# Side-chain replacements in a minibinder against acetoacetate decarboxylase

The starting design is a 67-residue helical minibinder that rests its second and third helices against acetoacetate decarboxylase from Sordariomycetes.

Target sequence: MLGFAYRVAVSQIRHLVPNVLELEDEPLMSTTVLDYGMSPVGAYKEFVHQVEVTYKNEKFMYSLILILDNEAAIFAGREQYGFPKVFGKADIQTTNGTRLVLANAQRPVGRTVFECEFIPDHRISSLPAAEKWGLNLRSIPQPCVGTSPAIQELIPTIMDWKFTEIWAGHGQITFPRRSAFDPWCGVDILRYEGSFFARGLAGELRCRGESFQV

Starting design: GILDEFRKIKEFYLEFLKDPETTQVEALLLYRPIVDYMIDKDTSDEAYEIAEEAWQAYLKFVEERNS

Predicted structure:
Amino acid sequence: MLGFAYRVAVSQIRHLVPNVLELEDEPLMSTTVLDYGMSPVGAYKEFVHQVEVTYKNEKFMYSLILILDNEAAIFAGREQYGFPKVFGKADIQTTNGTRLVLANAQRPVGRTVFECEFIPDHRISSLPAAEKWGLNLRSIPQPCVGTSPAIQELIPTIMDWKFTEIWAGHGQITFPRRSAFDPWCGVDILRYEGSFFARGLAGELRCRGESFQV
Amino acid sequence: GILDEFRKIKEFYLEFLKDPETTQVEALLLYRPIVDYMIDKDTSDEAYEIAEEAWQAYLKFVEERNS
Repeated sequence: MLGFAYRVAVSQIRHLVPNVLELEDEPLMSTTVLDYGMSPVGAYKEFVHQVEVTYKNEKFMYSLILILDNEAAIFAGREQYGFPKVFGKADIQTTNGTRLVLANAQRPVGRTVFECEFIPDHRISSLPAAEKWGLNLRSIPQPCVGTSPAIQELIPTIMDWKFTEIWAGHGQITFPRRSAFDPWCGVDILRYEGSFFARGLAGELRCRGESFQV
Repeated sequence: GILDEFRKIKEFYLEFLKDPETTQVEALLLYRPIVDYMIDKDTSDEAYEIAEEAWQAYLKFVEERNS
């Protein structure tokens, strides 16, 4: 799991976020590449791109896009939890002979939309923002045209990670292909607030058992 | 061809944005599957231009509804 926290200008992100969600002038972004070695739907790698929002006086990490190549995980995540999962490829690798960690995301496969590098510096015992919930917009249209409202709800989620080691360090991210295909790439990094590389045993996804109708 | 399909889908999206009852959430969520379909089929420069027209229309929609 390789993650980056950084600040962007709200003008570059506001239009990607539902109007009901509040944003600071320099909202906090979280961009992560994960390697799920074990899951109910098999092993897969995932790119996760989120922005901090405020809703009803609580801070959440709102999901902008997730990129992965596991079809079962895409449909289950979209339908049950409202994760905005799309098909593509995420990868995370260590470089032989160095401690350099590299990650990328592609959509479609062969078209790189995200790249990053990380050099671990020191071990830490826990990740700082472990208590912050994610937030997804789950939207399911009616099967028949025009007469009933679509289901549109905000779903809080949280991942309970069990890590065997966590490294703080230094790195950078790049969005090499800015376009209307991926408007979430159209951000400039104002400053980094942290980066980490973690290895783990498992993650467990929880929800609150309640949602917000919007 | 496929680009003509993309242009038809773009025109549908532009008409969707003109509806006074269309919300920002509905417009944003409809944009996603449109570009997902384009990315799956053709990422040529001409396809990028079609997607760009739709995205600029969305940005104008958001600006007009917030003013």

At one end of the interface, binder Gln24, Leu28, Trp55 and Tyr58 meet the target stretch from His15 to Asn19. At the other, binder Val35, Ile39, Thr43, Tyr48 and Ala51 surround Phe181 on a target loop. All structures and binding changes here are computed predictions, with nothing measured in the lab.

## 1. Gln24Phe and Met38Leu

The predicted consequence of Gln24Phe and Met38Leu for complex formation is a large loss. In the starting helix 2, Gln24 hydrogen-bonds to the backbone of target Val17 and Asn19, while Met38 grazes target Phe181. The variant cannot be placed reliably on the target. Phenylalanine cannot make glutamine's hydrogen bonds, but this step does not separate the two replacements, and neither is kept.

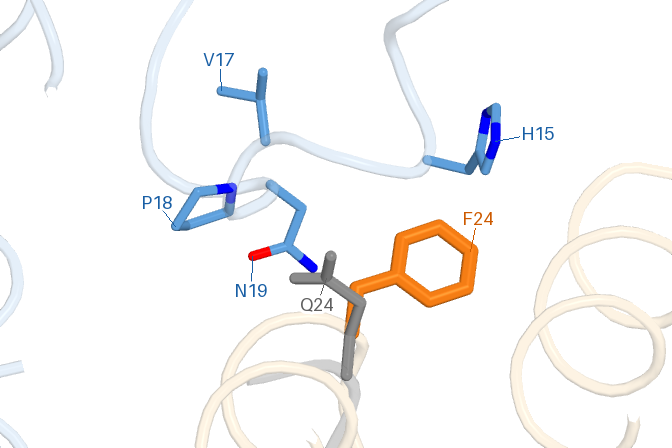
Gln24Phe near target His15, Val17, Pro18 and Asn19, with the old side chain gray, the new one orange and target residues blue. Here and below, any dashes link polar atoms that lie close in one sampled model; the discussion ignores those that don't recur across predictions.

## 2. Tyr48Asp

After Tyr48Asp, the binder is expected to gain affinity over the starting design. On helix 3, tyrosine lies against target Ser179 and Phe181. Aspartate keeps the Phe181 contact and hydrogen-bonds to Ser179, suggesting that a carboxylate suits this loop's hydroxyl. This becomes the working design.

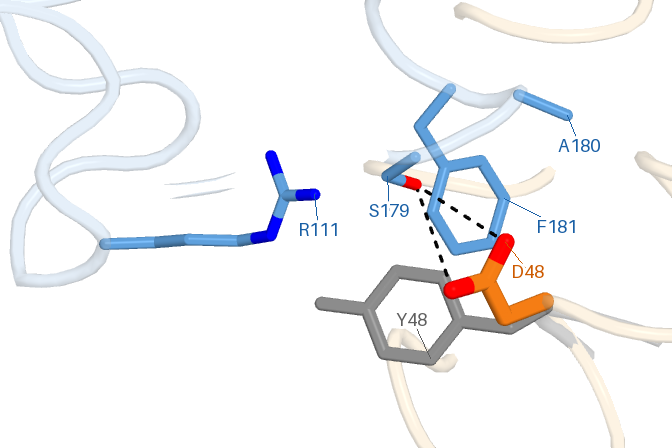
Tyr48Asp with target Arg111, Ser179, Ala180 and Phe181.

## 3. Tyr31Phe

In the presence of Tyr31Phe, modelled binding appears diminished. Tyr31, on helix 2, hydrogen-bonds to the backbone of target Ala180, whereas phenylalanine only brushes Ala180 and Pro183. The missing hydroxyl is the likely cause, though binder Arg32 also ends up near the like charge of target Arg78. Tyrosine stays.

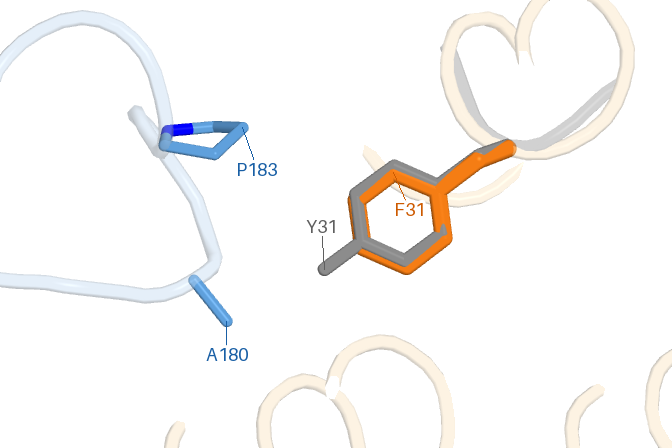
Tyr31Phe beside target Ala180 and Pro183.

## 4. Asp48Thr

With Asp48Thr, the binder is predicted to grip the target worse. Aspartate's hydrogen bond to target Ser179 and its packing against Phe181 fade to glancing contacts, and binder Gln24 loses touch with target Pro18. A short, neutral side chain seems a poor substitute for the carboxylate, so aspartate remains.

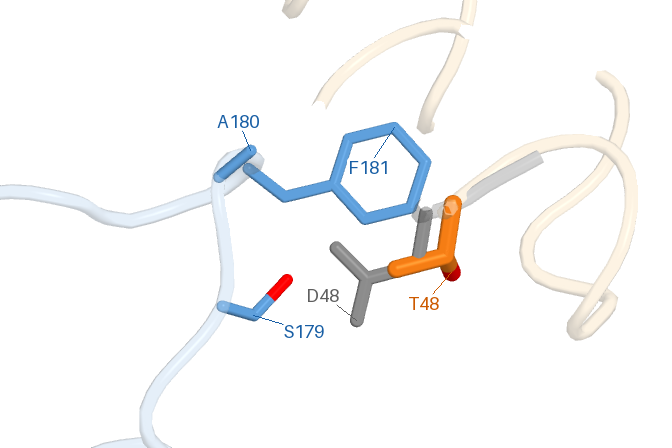
Asp48Thr with target Ser179, Ala180 and Phe181.

## 5. Asp40Glu and Asp48Glu

Together, Asp40Glu and Asp48Glu help predicted binding. Position 40, on helix 2, has no lasting target contact before or after. Glu48 keeps aspartate's contacts with target Ser179 and Phe181, and binder Thr43 regains its contact with target Pro108. The longer acid at 48 may fit more comfortably, but neither replacement can be credited alone. Both are carried forward.

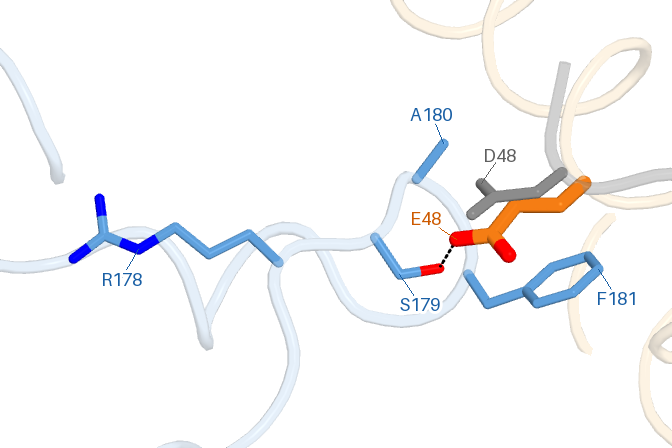
Asp48Glu with target Arg178, Ser179, Ala180 and Phe181.

## 6. Glu48Lys

With Glu48Lys, the prediction is that the binder may well bind far less avidly. Glutamate hydrogen-bonds to target Ser179 and lies against Phe181, while the lysine variant has no trustworthy bound arrangement. A positive charge is plausibly unwelcome near target Arg111 and Arg178. The working design keeps Glu48.

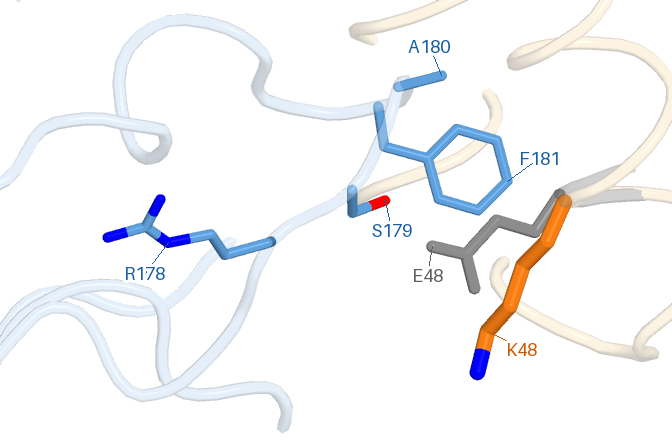
Glu48Lys, overlaid on the earlier design's pose, with target Arg178, Ser179, Ala180 and Phe181.

## 7. Pro33Ala

For Pro33Ala, the computed effect on complex formation is a gain. Neither residue touches the target consistently, so contacts do not explain it. Proline interrupts a helix's backbone hydrogen bonds, and alanine may steady helix 2, which carries much of the interface. Ala33 joins the working design.

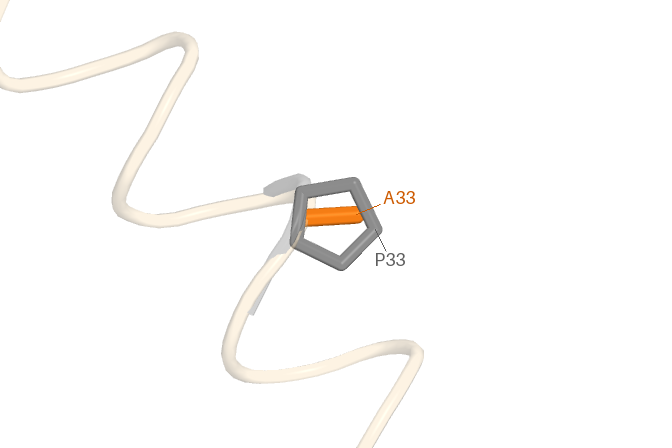
Pro33Ala, with no target residue close enough to draw.

## 8. Val25Met

After Val25Met, expected affinity is on a par with the working design. Val25, on helix 2, by now touches target Pro18, Leu137 and Gln152. Methionine exchanges Pro18 for target Val214, apparently an even trade of nonpolar contacts. Valine is retained.

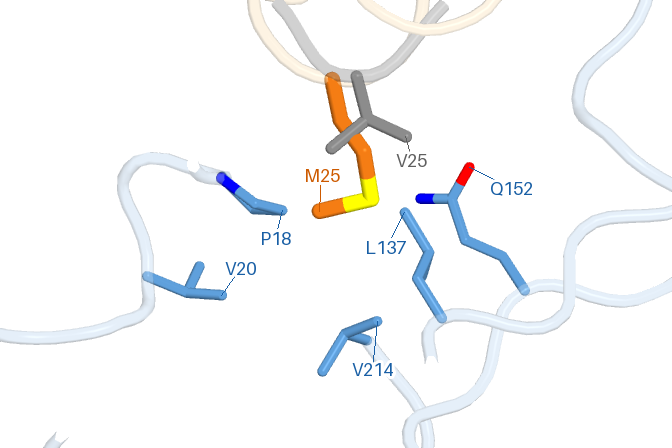
Val25Met among target Pro18, Val20, Leu137, Gln152 and Val214.

## 9. Thr43Val and Glu48Tyr

With Thr43Val and Glu48Tyr present, predicted binding appears weaker. In the binder's loop, Val43 keeps threonine's contacts with target Arg111 and Phe181 but loses Pro108. In the working design, Glu48 forms a salt bridge with target Arg111 and a hydrogen bond to Ser179; tyrosine hydrogen-bonds to Arg111 and merely rests against Ser179. Binder Trp55 gains a contact with target Ala180. Losing the charge pair would fit the earlier results at 48, but either replacement could contribute, and both are dropped.

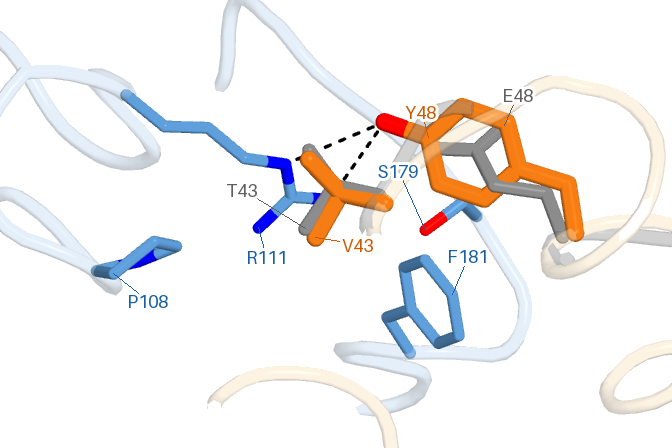
Glu48Tyr and Thr43Val with target Pro108, Arg111, Ser179 and Phe181.

## 10. Met38Leu

With Met38Leu, the modelled grip on the target is about the same. Methionine now lies against target Phe181, which leucine only skims, and binder Glu52 loses its contact with target Ala180. This tolerance points to Gln24Phe as the likelier source of the loss in step 1, although the surrounding design has since changed. Met38 stays.

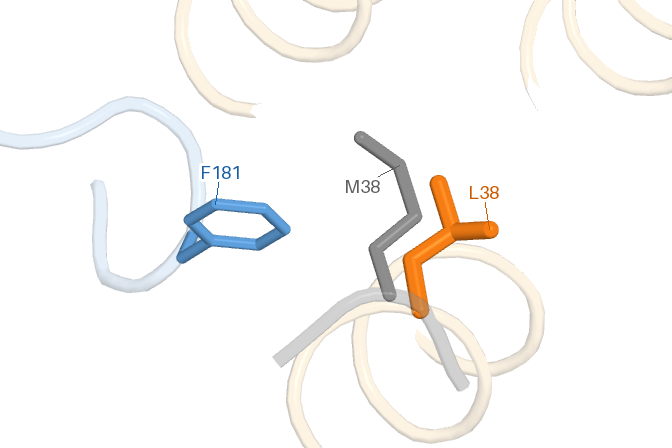
Met38Leu beside target Phe181.

## 11. Trp55Phe

For this binder, Trp55Phe is predicted to be binding-neutral. On helix 3, tryptophan contacts target Leu16 and Pro183, while phenylalanine contacts His15 and Pro183. Binder Arg32 also loses a hydrogen bond to the backbone of target Leu64. The smaller ring seems adequate, but the working design keeps tryptophan.

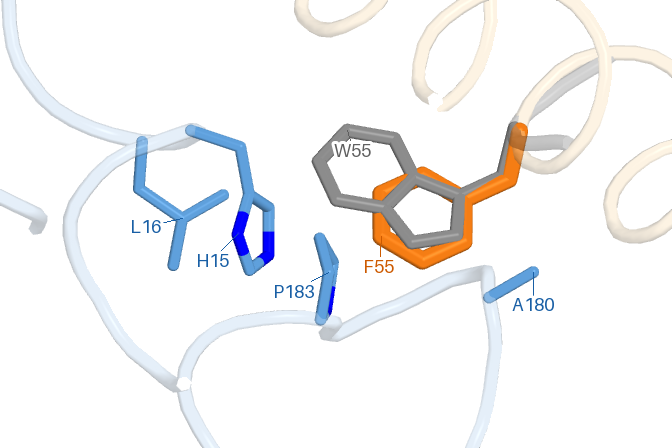
Trp55Phe with target His15, Leu16, Ala180 and Pro183.

## 12. Leu28His and Tyr58Ser

With Leu28His and Tyr58Ser, the binder is expected to bind much less avidly. His28, on helix 2, still meets target Leu16, but is a more polar partner than leucine. On helix 3, Tyr58 lies against target His15 and hydrogen-bonds to its backbone; serine does neither. Binder Arg32 loses its bond to target Leu64 and nears target Arg78, and binder Glu52 leaves target Ala180. The loss cannot be assigned to one replacement, and neither is kept.

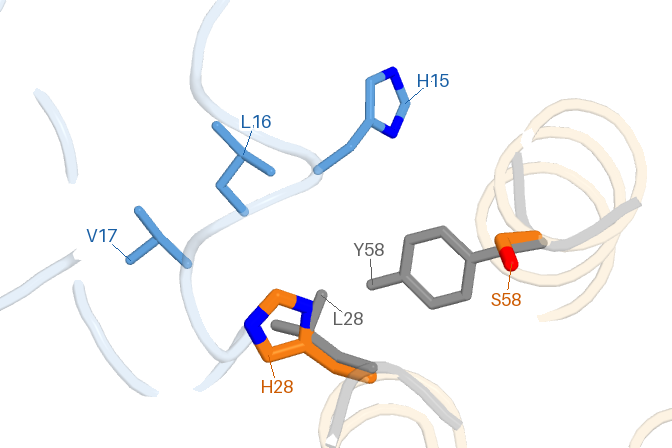
Leu28His and Tyr58Ser with target His15, Leu16 and Val17.

## 13. Ile39Phe

Ile39Phe brings a large predicted loss in complex formation. Isoleucine, on helix 2, fits against target Arg107, Pro108 and Phe181. Phenylalanine touches all three and adds Arg111, but binder Val35 loses target Phe181, and binder Thr43 loses target Pro108 and Arg111. The bulky ring probably wedges its neighbours away from the surface. Isoleucine remains.

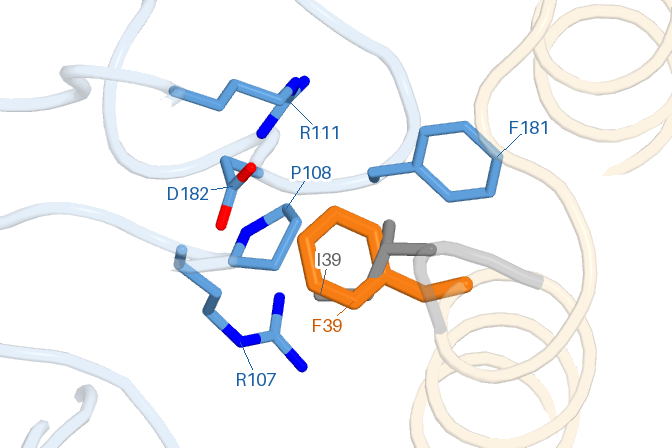
Ile39Phe among target Arg107, Pro108, Arg111, Phe181 and Asp182.

## 14. Asp42Ser

After Asp42Ser, computed affinity roughly matches that of the working design. Either residue at this loop position makes only marginal contact with target Phe181, so its charge seems to matter little. The bond from binder Arg32 to target Leu64 disappears without evident cost. Asp42 is retained.

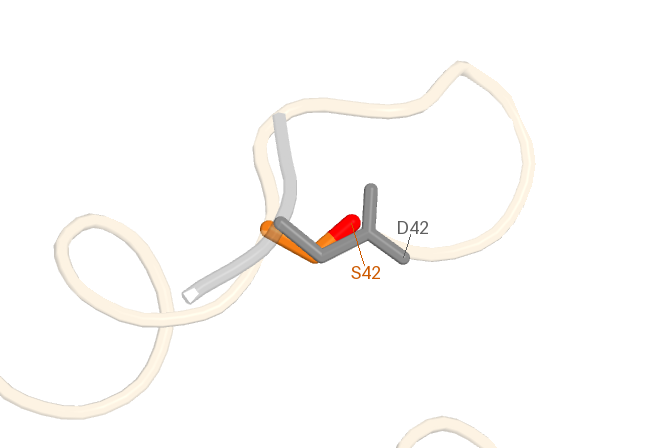
Asp42Ser, with no target residue near enough to show.

## 15. Leu29Gly

In the presence of Leu29Gly, modelled binding appears essentially unaffected. Leucine reaches from helix 2 to Leu137 on a target strand, whereas glycine makes no persistent contact. That hydrophobic contact seems dispensable, though the replacement is not adopted.

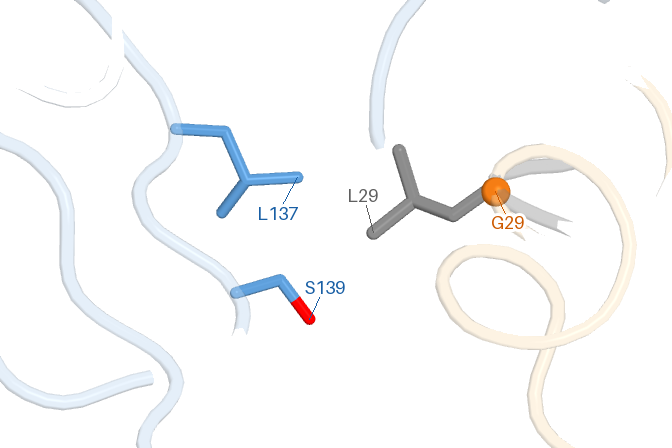
Leu29Gly near target Leu137 and Ser139.

## 16. Val35Leu and Ile39Ser

With Val35Leu and Ile39Ser, the binder's predicted grip is worse. Both helix 2 positions still touch target Phe181, as binder Ala47 now does, but serine gives up isoleucine's contacts with target Arg107 and Pro108. Binder Glu52 also loses target Ala180. A small polar residue may underfill position 39, although Leu35 could share responsibility. Neither is carried forward.

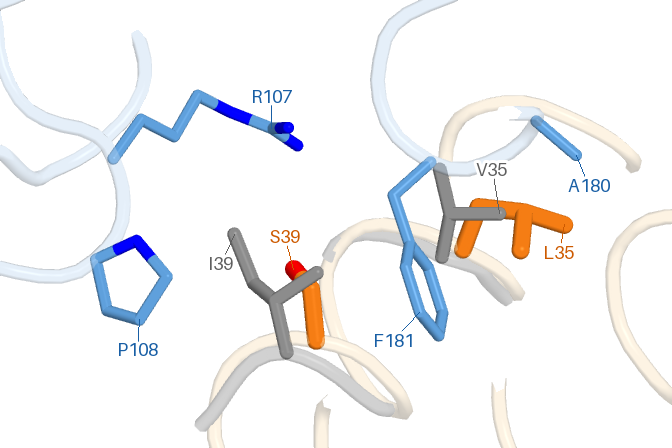
Ile39Ser and Val35Leu with target Arg107, Pro108, Ala180 and Phe181.

## The final design

The best design is the one from step 7, which differs from the start by Pro33Ala, Asp40Glu and Tyr48Glu. It is predicted to bind far better than the starting design, and its interface is modelled with confidence.

Final sequence: GILDEFRKIKEFYLEFLKDPETTQVEALLLYRAIVDYMIEKDTSDEAEEIAEEAWQAYLKFVEERNS

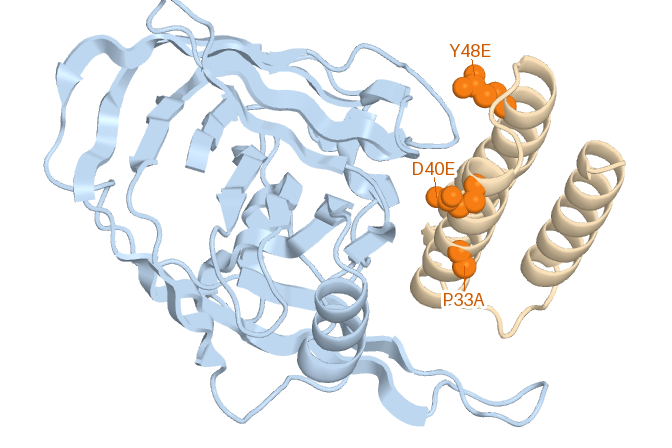
The whole final complex, with the target pale blue, the binder pale orange and side chains that differ from the start as orange spheres.

## What this target wants from a binder

Around target Phe181, the predictions favor a largely nonpolar cradle, here binder Val35, Met38, Ile39, Thr43 and Ala51. Isoleucine appears well sized for position 39. Position 48 does best with an acid, and the final glutamate reaches both target Ser179 and Arg111.

They also favor side chains that hydrogen-bond to the target's backbone. The clearest case is binder Tyr31 with target Ala180. Binder Gln24 and Tyr58 appear to play the same role along target His15 to Asn19, though that evidence comes from paired replacements. Away from the target, alanine is preferred to proline within helix 2.

Binder positions 25, 29, 38, 42 and 55 each tolerate the one replacement tried. The predictions argue against lysine, threonine or tyrosine at 48, a bulky ring at 39 and removal of the hydroxyl at 31. Less certainly, they disfavor phenylalanine at 24, histidine at 28 and serine at 39 or 58.